# Antibody swaps against phosphoribosyl-ATP diphosphatase

The target is phosphoribosyl-ATP diphosphatase from Flavobacteriia: MSKKFPFLKKLEHQMEEAKLNDSEYKRIRKKYRSGAAQIAKKMGEEAVEMVIASGEESDEDFLEESADVLYYYLLALHNRGFSLRDVLLILKNRHKDA

The starting antibody Fv, numbered sequentially along each chain: VH: QVQLQESGPGLVKPSETLSLTCTVSGFSVSSAHNHWVRQAPGKGLEWLGVILISGSTSYNTPFTSRLTISVDTSKNQFSLKLSSVTAADTAVYYCARSAYYYIDHWGQGTLVTVSS VL: EIVLTQSPDFQSVTPKEKVTITCRASQSFDIEIHWYQQKPDQSPKLLIKHTDELESGIPSRFSGSGSGTDFTLTINSLEAEDAATYYCQQRQLFTWTFGQGTKLEIK

Co-folded model of the target and the binder:
Amino acid sequence: MSKKFPFLKKLEHQMEEAKLNDSEYKRIRKKYRSGAAQIAKKMGEEAVEMVIASGEESDEDFLEESADVLYYYLLALHNRGFSLRDVLLILKNRHKDA
Amino acid sequence: QVQLQESGPGLVKPSETLSLTCTVSGFSVSSAHNHWVRQAPGKGLEWLGVILISGSTSYNTPFTSRLTISVDTSKNQFSLKLSSVTAADTAVYYCARSAYYYIDHWGQGTLVTVSS
Amino acid sequence: EIVLTQSPDFQSVTPKEKVTITCRASQSFDIEIHWYQQKPDQSPKLLIKHTDELESGIPSRFSGSGSGTDFTLTINSLEAEDAATYYCQQRQLFTWTFGQGTKLEIK
Repeated sequence: MSKKFPFLKKLEHQMEEAKLNDSEYKRIRKKYRSGAAQIAKKMGEEAVEMVIASGEESDEDFLEESADVLYYYLLALHNRGFSLRDVLLILKNRHKDA
Repeated sequence: QVQLQESGPGLVKPSETLSLTCTVSGFSVSSAHNHWVRQAPGKGLEWLGVILISGSTSYNTPFTSRLTISVDTSKNQFSLKLSSVTAADTAVYYCARSAYYYIDHWGQGTLVTVSS
Repeated sequence: EIVLTQSPDFQSVTPKEKVTITCRASQSFDIEIHWYQQKPDQSPKLLIKHTDELESGIPSRFSGSGSGTDFTLTINSLEAEDAATYYCQQRQLFTWTFGQGTKLEIK
């Protein structure tokens, strides 16, 4: 699966556990409880900040905003019962057709 | 505790519509993917379809023209309607839930017999 | 569409022996397999998720493994209560698929 990216696997595991169990990963569980609208708002805010950083800020700032976008992007997927695996399957199928 | 319970008529006449309801407790019906799975006597599990967290549905190909799955969030229920039934639709019907990829909770199942 | 084919369909087994059930996927995708046990007149019960992750409360004699198109469920030391039908299952996008089942009987 994500053998090349062990922290990505760990992060998604934590997001899955926080969704399924109420005893661990309290910061993630709090974000789920804030609701889909709040998660989407945060993802949109970070996406705008990433766009700004790509044109005007250091590579470090760009990577910081990129990390925030990825985090909330994954959280939005998990909140709907999907994970990055589902998105990669779509991209993989598109690549085969190209 | 998470629980799912099927309800509905156990006998349905051929050509009529099979209608079942699943009442869930211990979770919101809108927080999980909600499935219908059936098992004909002596046969294996057959996935019928799902209503996703988003409210979108996906049906197993043989059932796309006959199957409707819907949700009633105010009653914490989801439902199955299978039209134009025949004897081949006689089975134990399970409601079930998944948060992601696997079904972690199943109802007790209800036998539905299609007979004239 | 992915078809899961289990082997064998039926197996008569001796207590305390090691039992292996296979599940083969029809396509070579990045597939995860989940395993269920269904005892006579009962609802199915989740045993293994994500190919090799034991569900809470399931005895450690059960294990799962595999990758690509070939997956196995192993019962390391069979007990009489393990007489049941076992199903593998996968999900791709919006479709869930079950294997046809493997029935184990105690000899």

All structures and binding outcomes here come from computation, and none has been measured.

## The loops around target G81 and L89

Round 1 pairs heavy-chain Y101L with light-chain L93F. The tyrosine hydrogen-bonds to target S83 and D86, while the leucine rests against target D86, L89 and I90. Predicted binding is far weaker. No reliable complex emerges to show which swap is responsible.

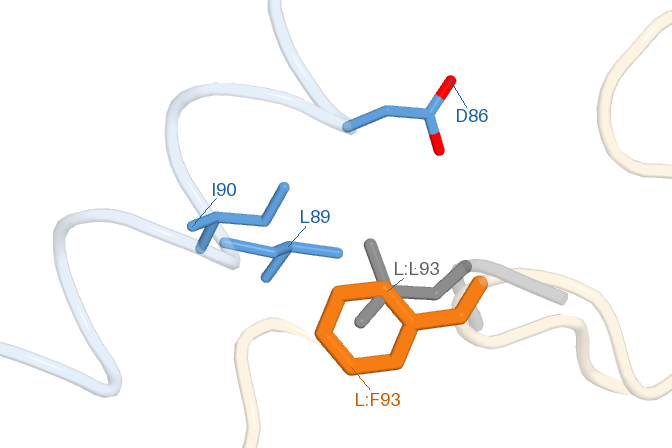
Light-chain L93F beside target D86, L89 and I90, with the old side chain gray, the new one orange and target residues blue. Here and below, any dashes link polar atoms that lie close in one sampled model; the text counts only contacts that most of the models share.

Round 2 tries heavy-chain H33V and I53E. The histidine hydrogen-bonds to the target G81 backbone, and the isoleucine lies against target R80. Computed binding drops sharply, and the antibody cannot be placed with confidence. Either original contact may matter.

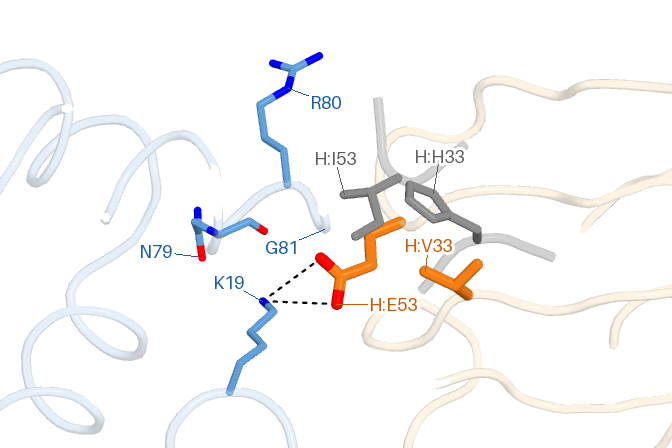
Heavy-chain H33V and I53E near target R80 and G81.

Round 3 makes light-chain F29E and Q92M. The phenylalanine grazes target K92, N93 and K96, and the glutamine touches target L89. Predicted affinity is about level, so the parent sequence stays. Methionine keeps the L89 contact, while light-chain E29 and D30 form salt bridges with target K96 and K92, respectively, to no evident benefit.

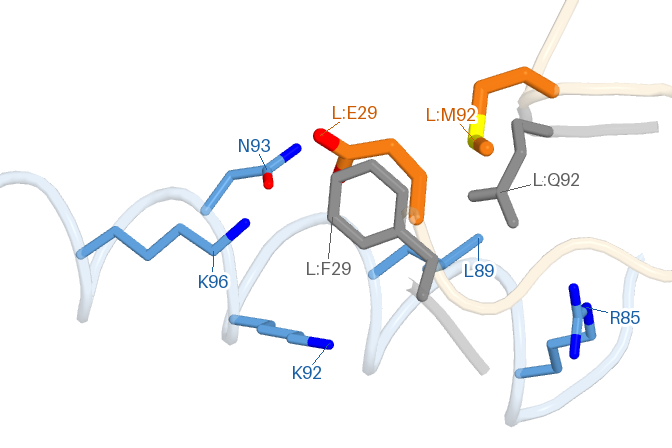
Light-chain F29E and Q92M near target L89, K92 and K96.

Round 4 combines heavy-chain I53E with light-chain Q92W, replacing the residues against target R80 and L89. The variant comes out far behind in the prediction, with no dependable pose. Both I53E variants fare badly, which casts suspicion on that swap without isolating it.

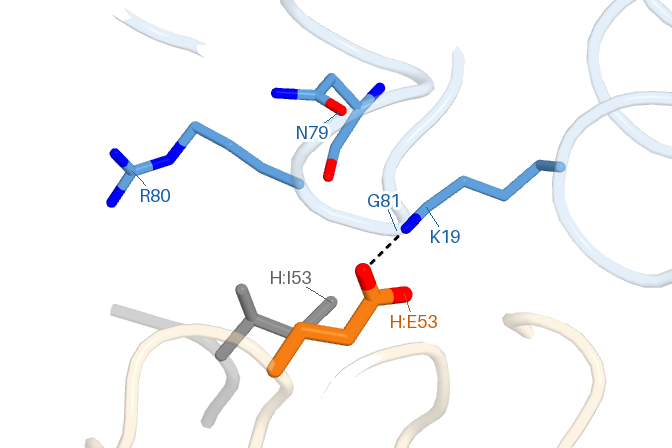
Heavy-chain I53E near target N79, R80 and G81.

Round 5 brings heavy-chain H33T and Y100S. The histidine bonds to the target G81 backbone; the tyrosine bonds to target H78 and touches E16, K19, G81 and F82. Computed binding goes down. The pose is uncertain, though losing the histidine's bond would also fit round 2.

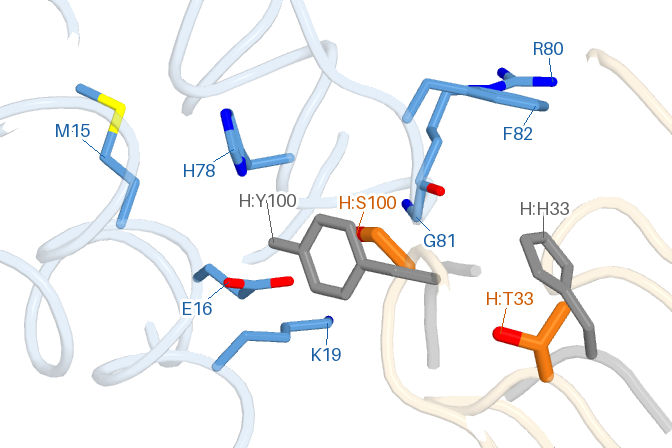
Heavy-chain H33T and Y100S near target H78, G81 and F82.

## The target helices carrying E16 and R85

Round 6 tries heavy-chain Y100T, replacing that same ring beside target H78, and light-chain D30L, where aspartate's backbone bonds to target R85. Predicted binding is stronger, and this becomes the parent sequence.

Threonine hydrogen-bonds to target E16 and still touches G81 and F82. Leucine keeps the backbone bond and settles against target R85, L88 and L89, a partly nonpolar patch that probably suits it better than aspartate. Heavy-chain Y102 also gains packing against target E16 and L20, and light-chain K49 pairs with target E17. Neither swap can claim sole credit.

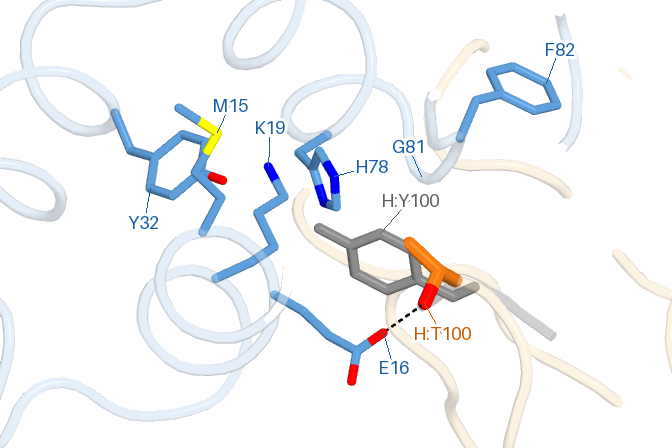
Heavy-chain Y100T near target E16, H78, G81 and F82.

Round 7 makes light-chain I31E and Q92P. The isoleucine skims target R85, and the glutamine meets target L89. Predicted affinity is lower. Neither newcomer holds a steady contact, light-chain F29 loses target K92, and light-chain L30 loses its bond to target R85 and its packing against L88. The swaps may unsettle these neighboring loops.

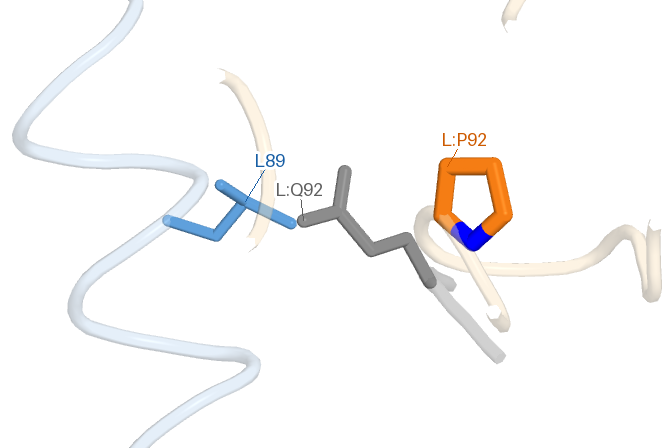
Light-chain Q92P beside target L89.

Round 8 tests heavy-chain Y101S and D104N. The tyrosine bonds to target S83 and D86 and leans on R85, while the aspartate touches target L20. Computed binding hardly changes, and neither swap is kept. Asparagine preserves the L20 contact, serine has no steady partner, and light-chain L93 gains contact with target D86. The tyrosine appears dispensable here.

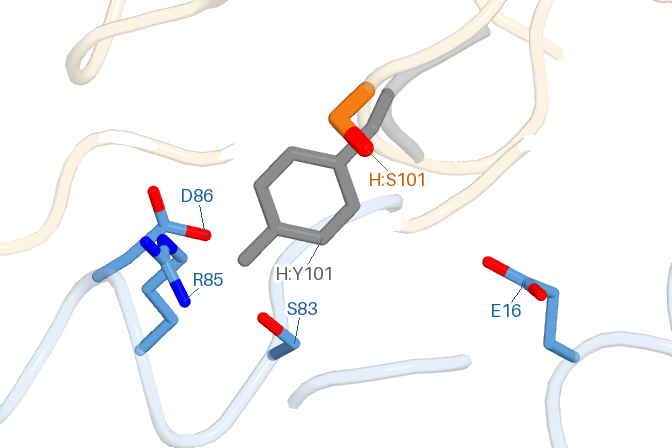
Heavy-chain Y101S near target S83, R85 and D86.

Round 9 introduces light-chain L30N and L93V. Both leucines touch target L89, and the first also covers target R85 and L88. This variant is predicted to bind worse. Asparagine retains only the backbone bond, and valine merely brushes target F82 and D86, so lost nonpolar packing is a likely cause.

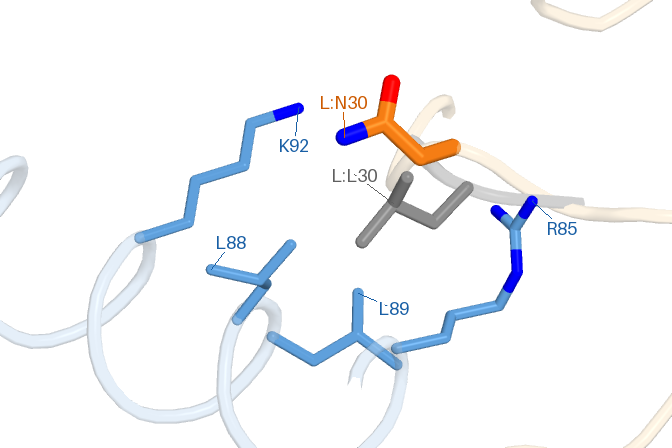
Light-chain L30N near target R85, L88 and L89.

Round 10 couples heavy-chain Y101D with light-chain L30F. The tyrosine contacts target S83, R85 and D86, and the leucine contacts target R85, L88 and L89. Predicted affinity holds about steady, leaving the parent sequence in place. Aspartate forms a salt bridge with target R85, while phenylalanine keeps leucine's contacts and reaches target K92. There seems to be room for a ring.

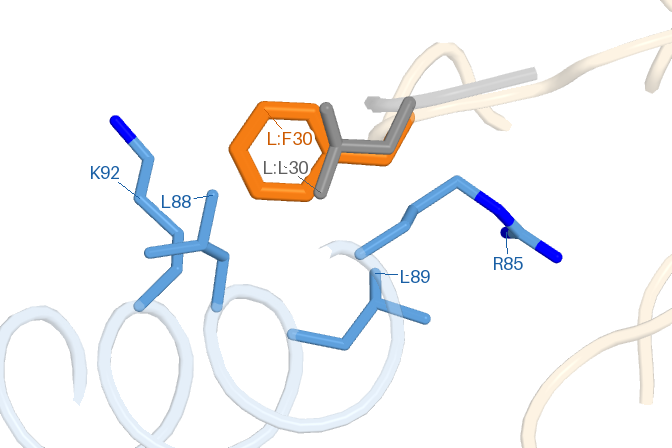
Light-chain L30F near target R85, L88, L89 and K92.

## Around target L20 and F82

Round 11 makes heavy-chain D104Y and light-chain I31D. The aspartate sits against target L20, and the isoleucine just reaches target R85. Predicted binding is much weaker, with no trustworthy pose to explain it. As in round 7, an acid at light-chain 31 accompanies a loss, though the bulky tyrosine could also contribute.

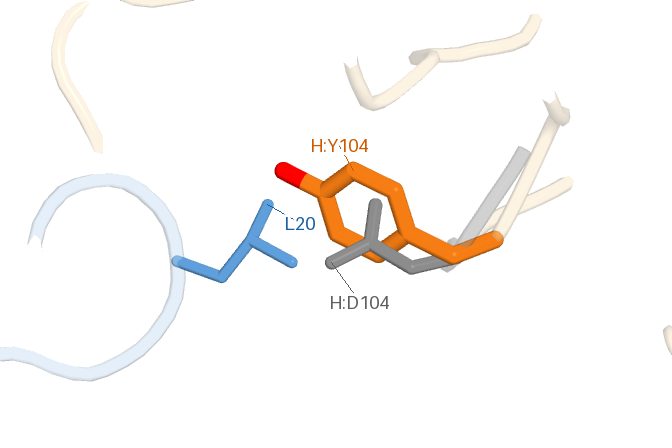
Heavy-chain D104Y beside target L20.

Round 12 joins heavy-chain A32F and Y101D. The alanine has no stable target contact, while the tyrosine engages target S83, R85 and D86. Computed binding goes up, and both swaps carry forward.

Phenylalanine only grazes target K19 and L20. Aspartate pairs with target R85 but sits near the like-charged D86. Light-chain L93 picks up target D86, and heavy-chain Y102 loses target L20. These mixed changes do not clearly explain the gain.

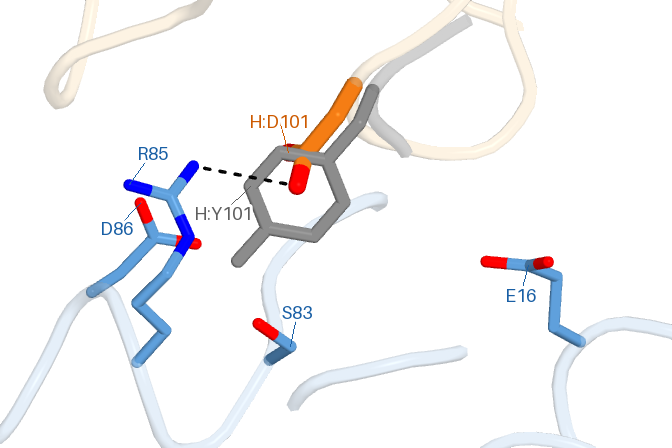
Heavy-chain Y101D near target S83, R85 and D86.

Round 13 tries heavy-chain F32N and light-chain R91Y. The phenylalanine skims target K19 and L20; the arginine bonds to the target G81 backbone and lies against F82. Predicted affinity is far lower. Asparagine skims the same residues, while tyrosine keeps a backbone bond to target R85 but trades G81 and F82 for D86. Losing that hold on the target loop plausibly outweighs new heavy-chain contacts with target L20 and F82, although the swaps are not separated.

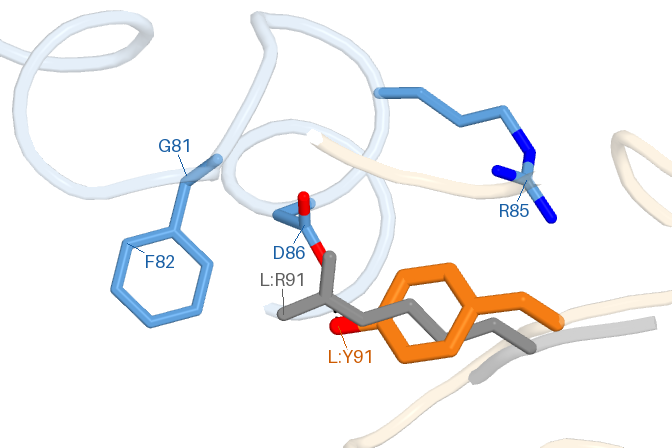
Light-chain R91Y near target G81, F82, R85 and D86.

## The light-chain edge by target K92

Round 14 combines heavy-chain Y102P with light-chain L30F. The tyrosine bonds to and presses against target E16, and the leucine covers target R85, L88 and L89. The prediction is roughly a tie, so the parent sequence stands. Proline scarcely reaches E16, phenylalanine adds target K92, and light-chain D52 pairs with target K9, while light-chain E53 nears the like-charged target E17. Gains and losses may cancel.

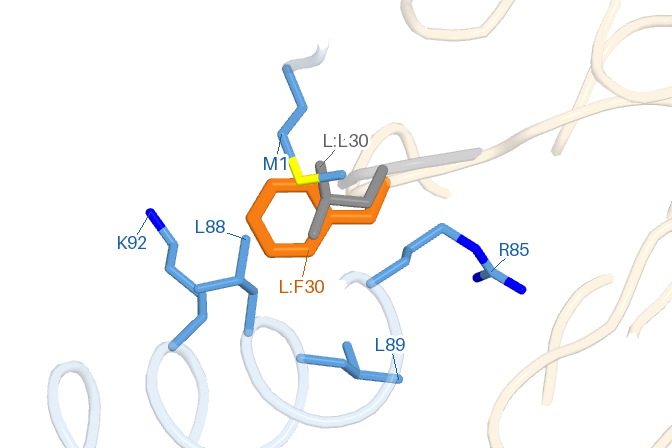
Light-chain L30F beside target L88, L89 and K92.

Round 15 makes heavy-chain S98T and light-chain F29D. The serine has no steady target partner, and the phenylalanine rests on target L89 and K92. The variant comes out ahead in the prediction, and both swaps are kept.

Threonine likewise makes no lasting contact, but aspartate forms salt bridges with target K92 and K96. The light-chain S28 backbone also bonds to target K92, while light-chain L30 loses its packing against target R85. Charge pairing may help, but round 3's bridges to the same lysines bring no net gain, so side-chain length or the accompanying swaps may matter too.

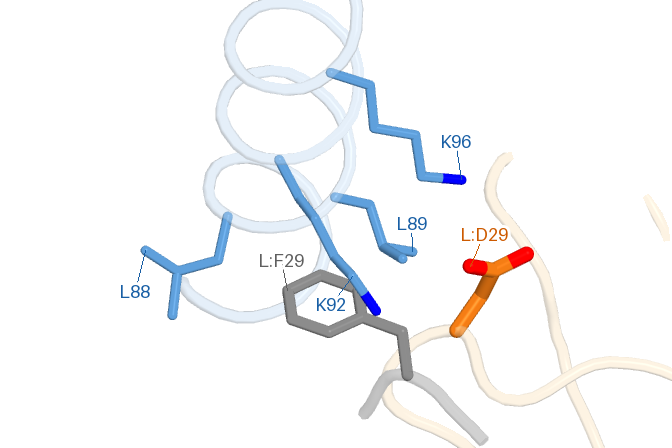
Light-chain F29D near target L89, K92 and K96.

## The whole interface

The best design overall comes from round 15: VH: QVQLQESGPGLVKPSETLSLTCTVSGFSVSSFHNHWVRQAPGKGLEWLGVILISGSTSYNTPFTSRLTISVDTSKNQFSLKLSSVTAADTAVYYCARTATDYIDHWGQGTLVTVSS VL: EIVLTQSPDFQSVTPKEKVTITCRASQSDLIEIHWYQQKPDQSPKLLIKHTDELESGIPSRFSGSGSGTDFTLTINSLEAEDAATYYCQQRQLFTWTFGQGTKLEIK

It carries heavy-chain A32F, S98T, Y100T and Y101D, plus light-chain F29D and D30L. Its predicted binding is far stronger than the starting antibody's, with moderate confidence in the modelled interface.

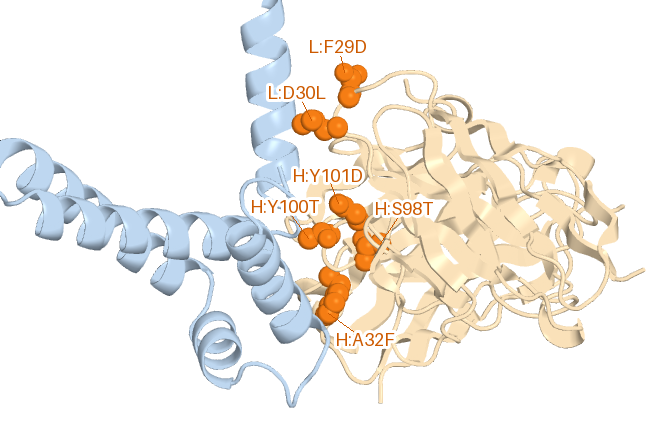
The final complex, with the target pale blue, the antibody pale orange and side chains that differ from the start as orange spheres.

The predictions favor a hold on the target's G81–F82 loop, with heavy-chain H33 and light-chain R91 hydrogen-bonding to its backbone, light-chain F94 against target F82, and nonpolar heavy-chain I53 against nearby target R80. Small, polar heavy-chain T100 fits between that loop and target E16.

Along target L88 and L89, they favor nonpolar side chains: leucine or phenylalanine at light-chain 30, and leucine at light-chain 93. Aspartate at light-chain 29 suits target K92 and K96 in the final setting, while heavy-chain 101 tolerates tyrosine, serine or aspartate.

The predictions disfavor variants that replace heavy-chain H33 or light-chain R91 or L93, put acids at heavy-chain 53 or light-chain 31, or put proline or tryptophan at light-chain 92. Because every round changes a pair of residues, each single-position preference remains an inference.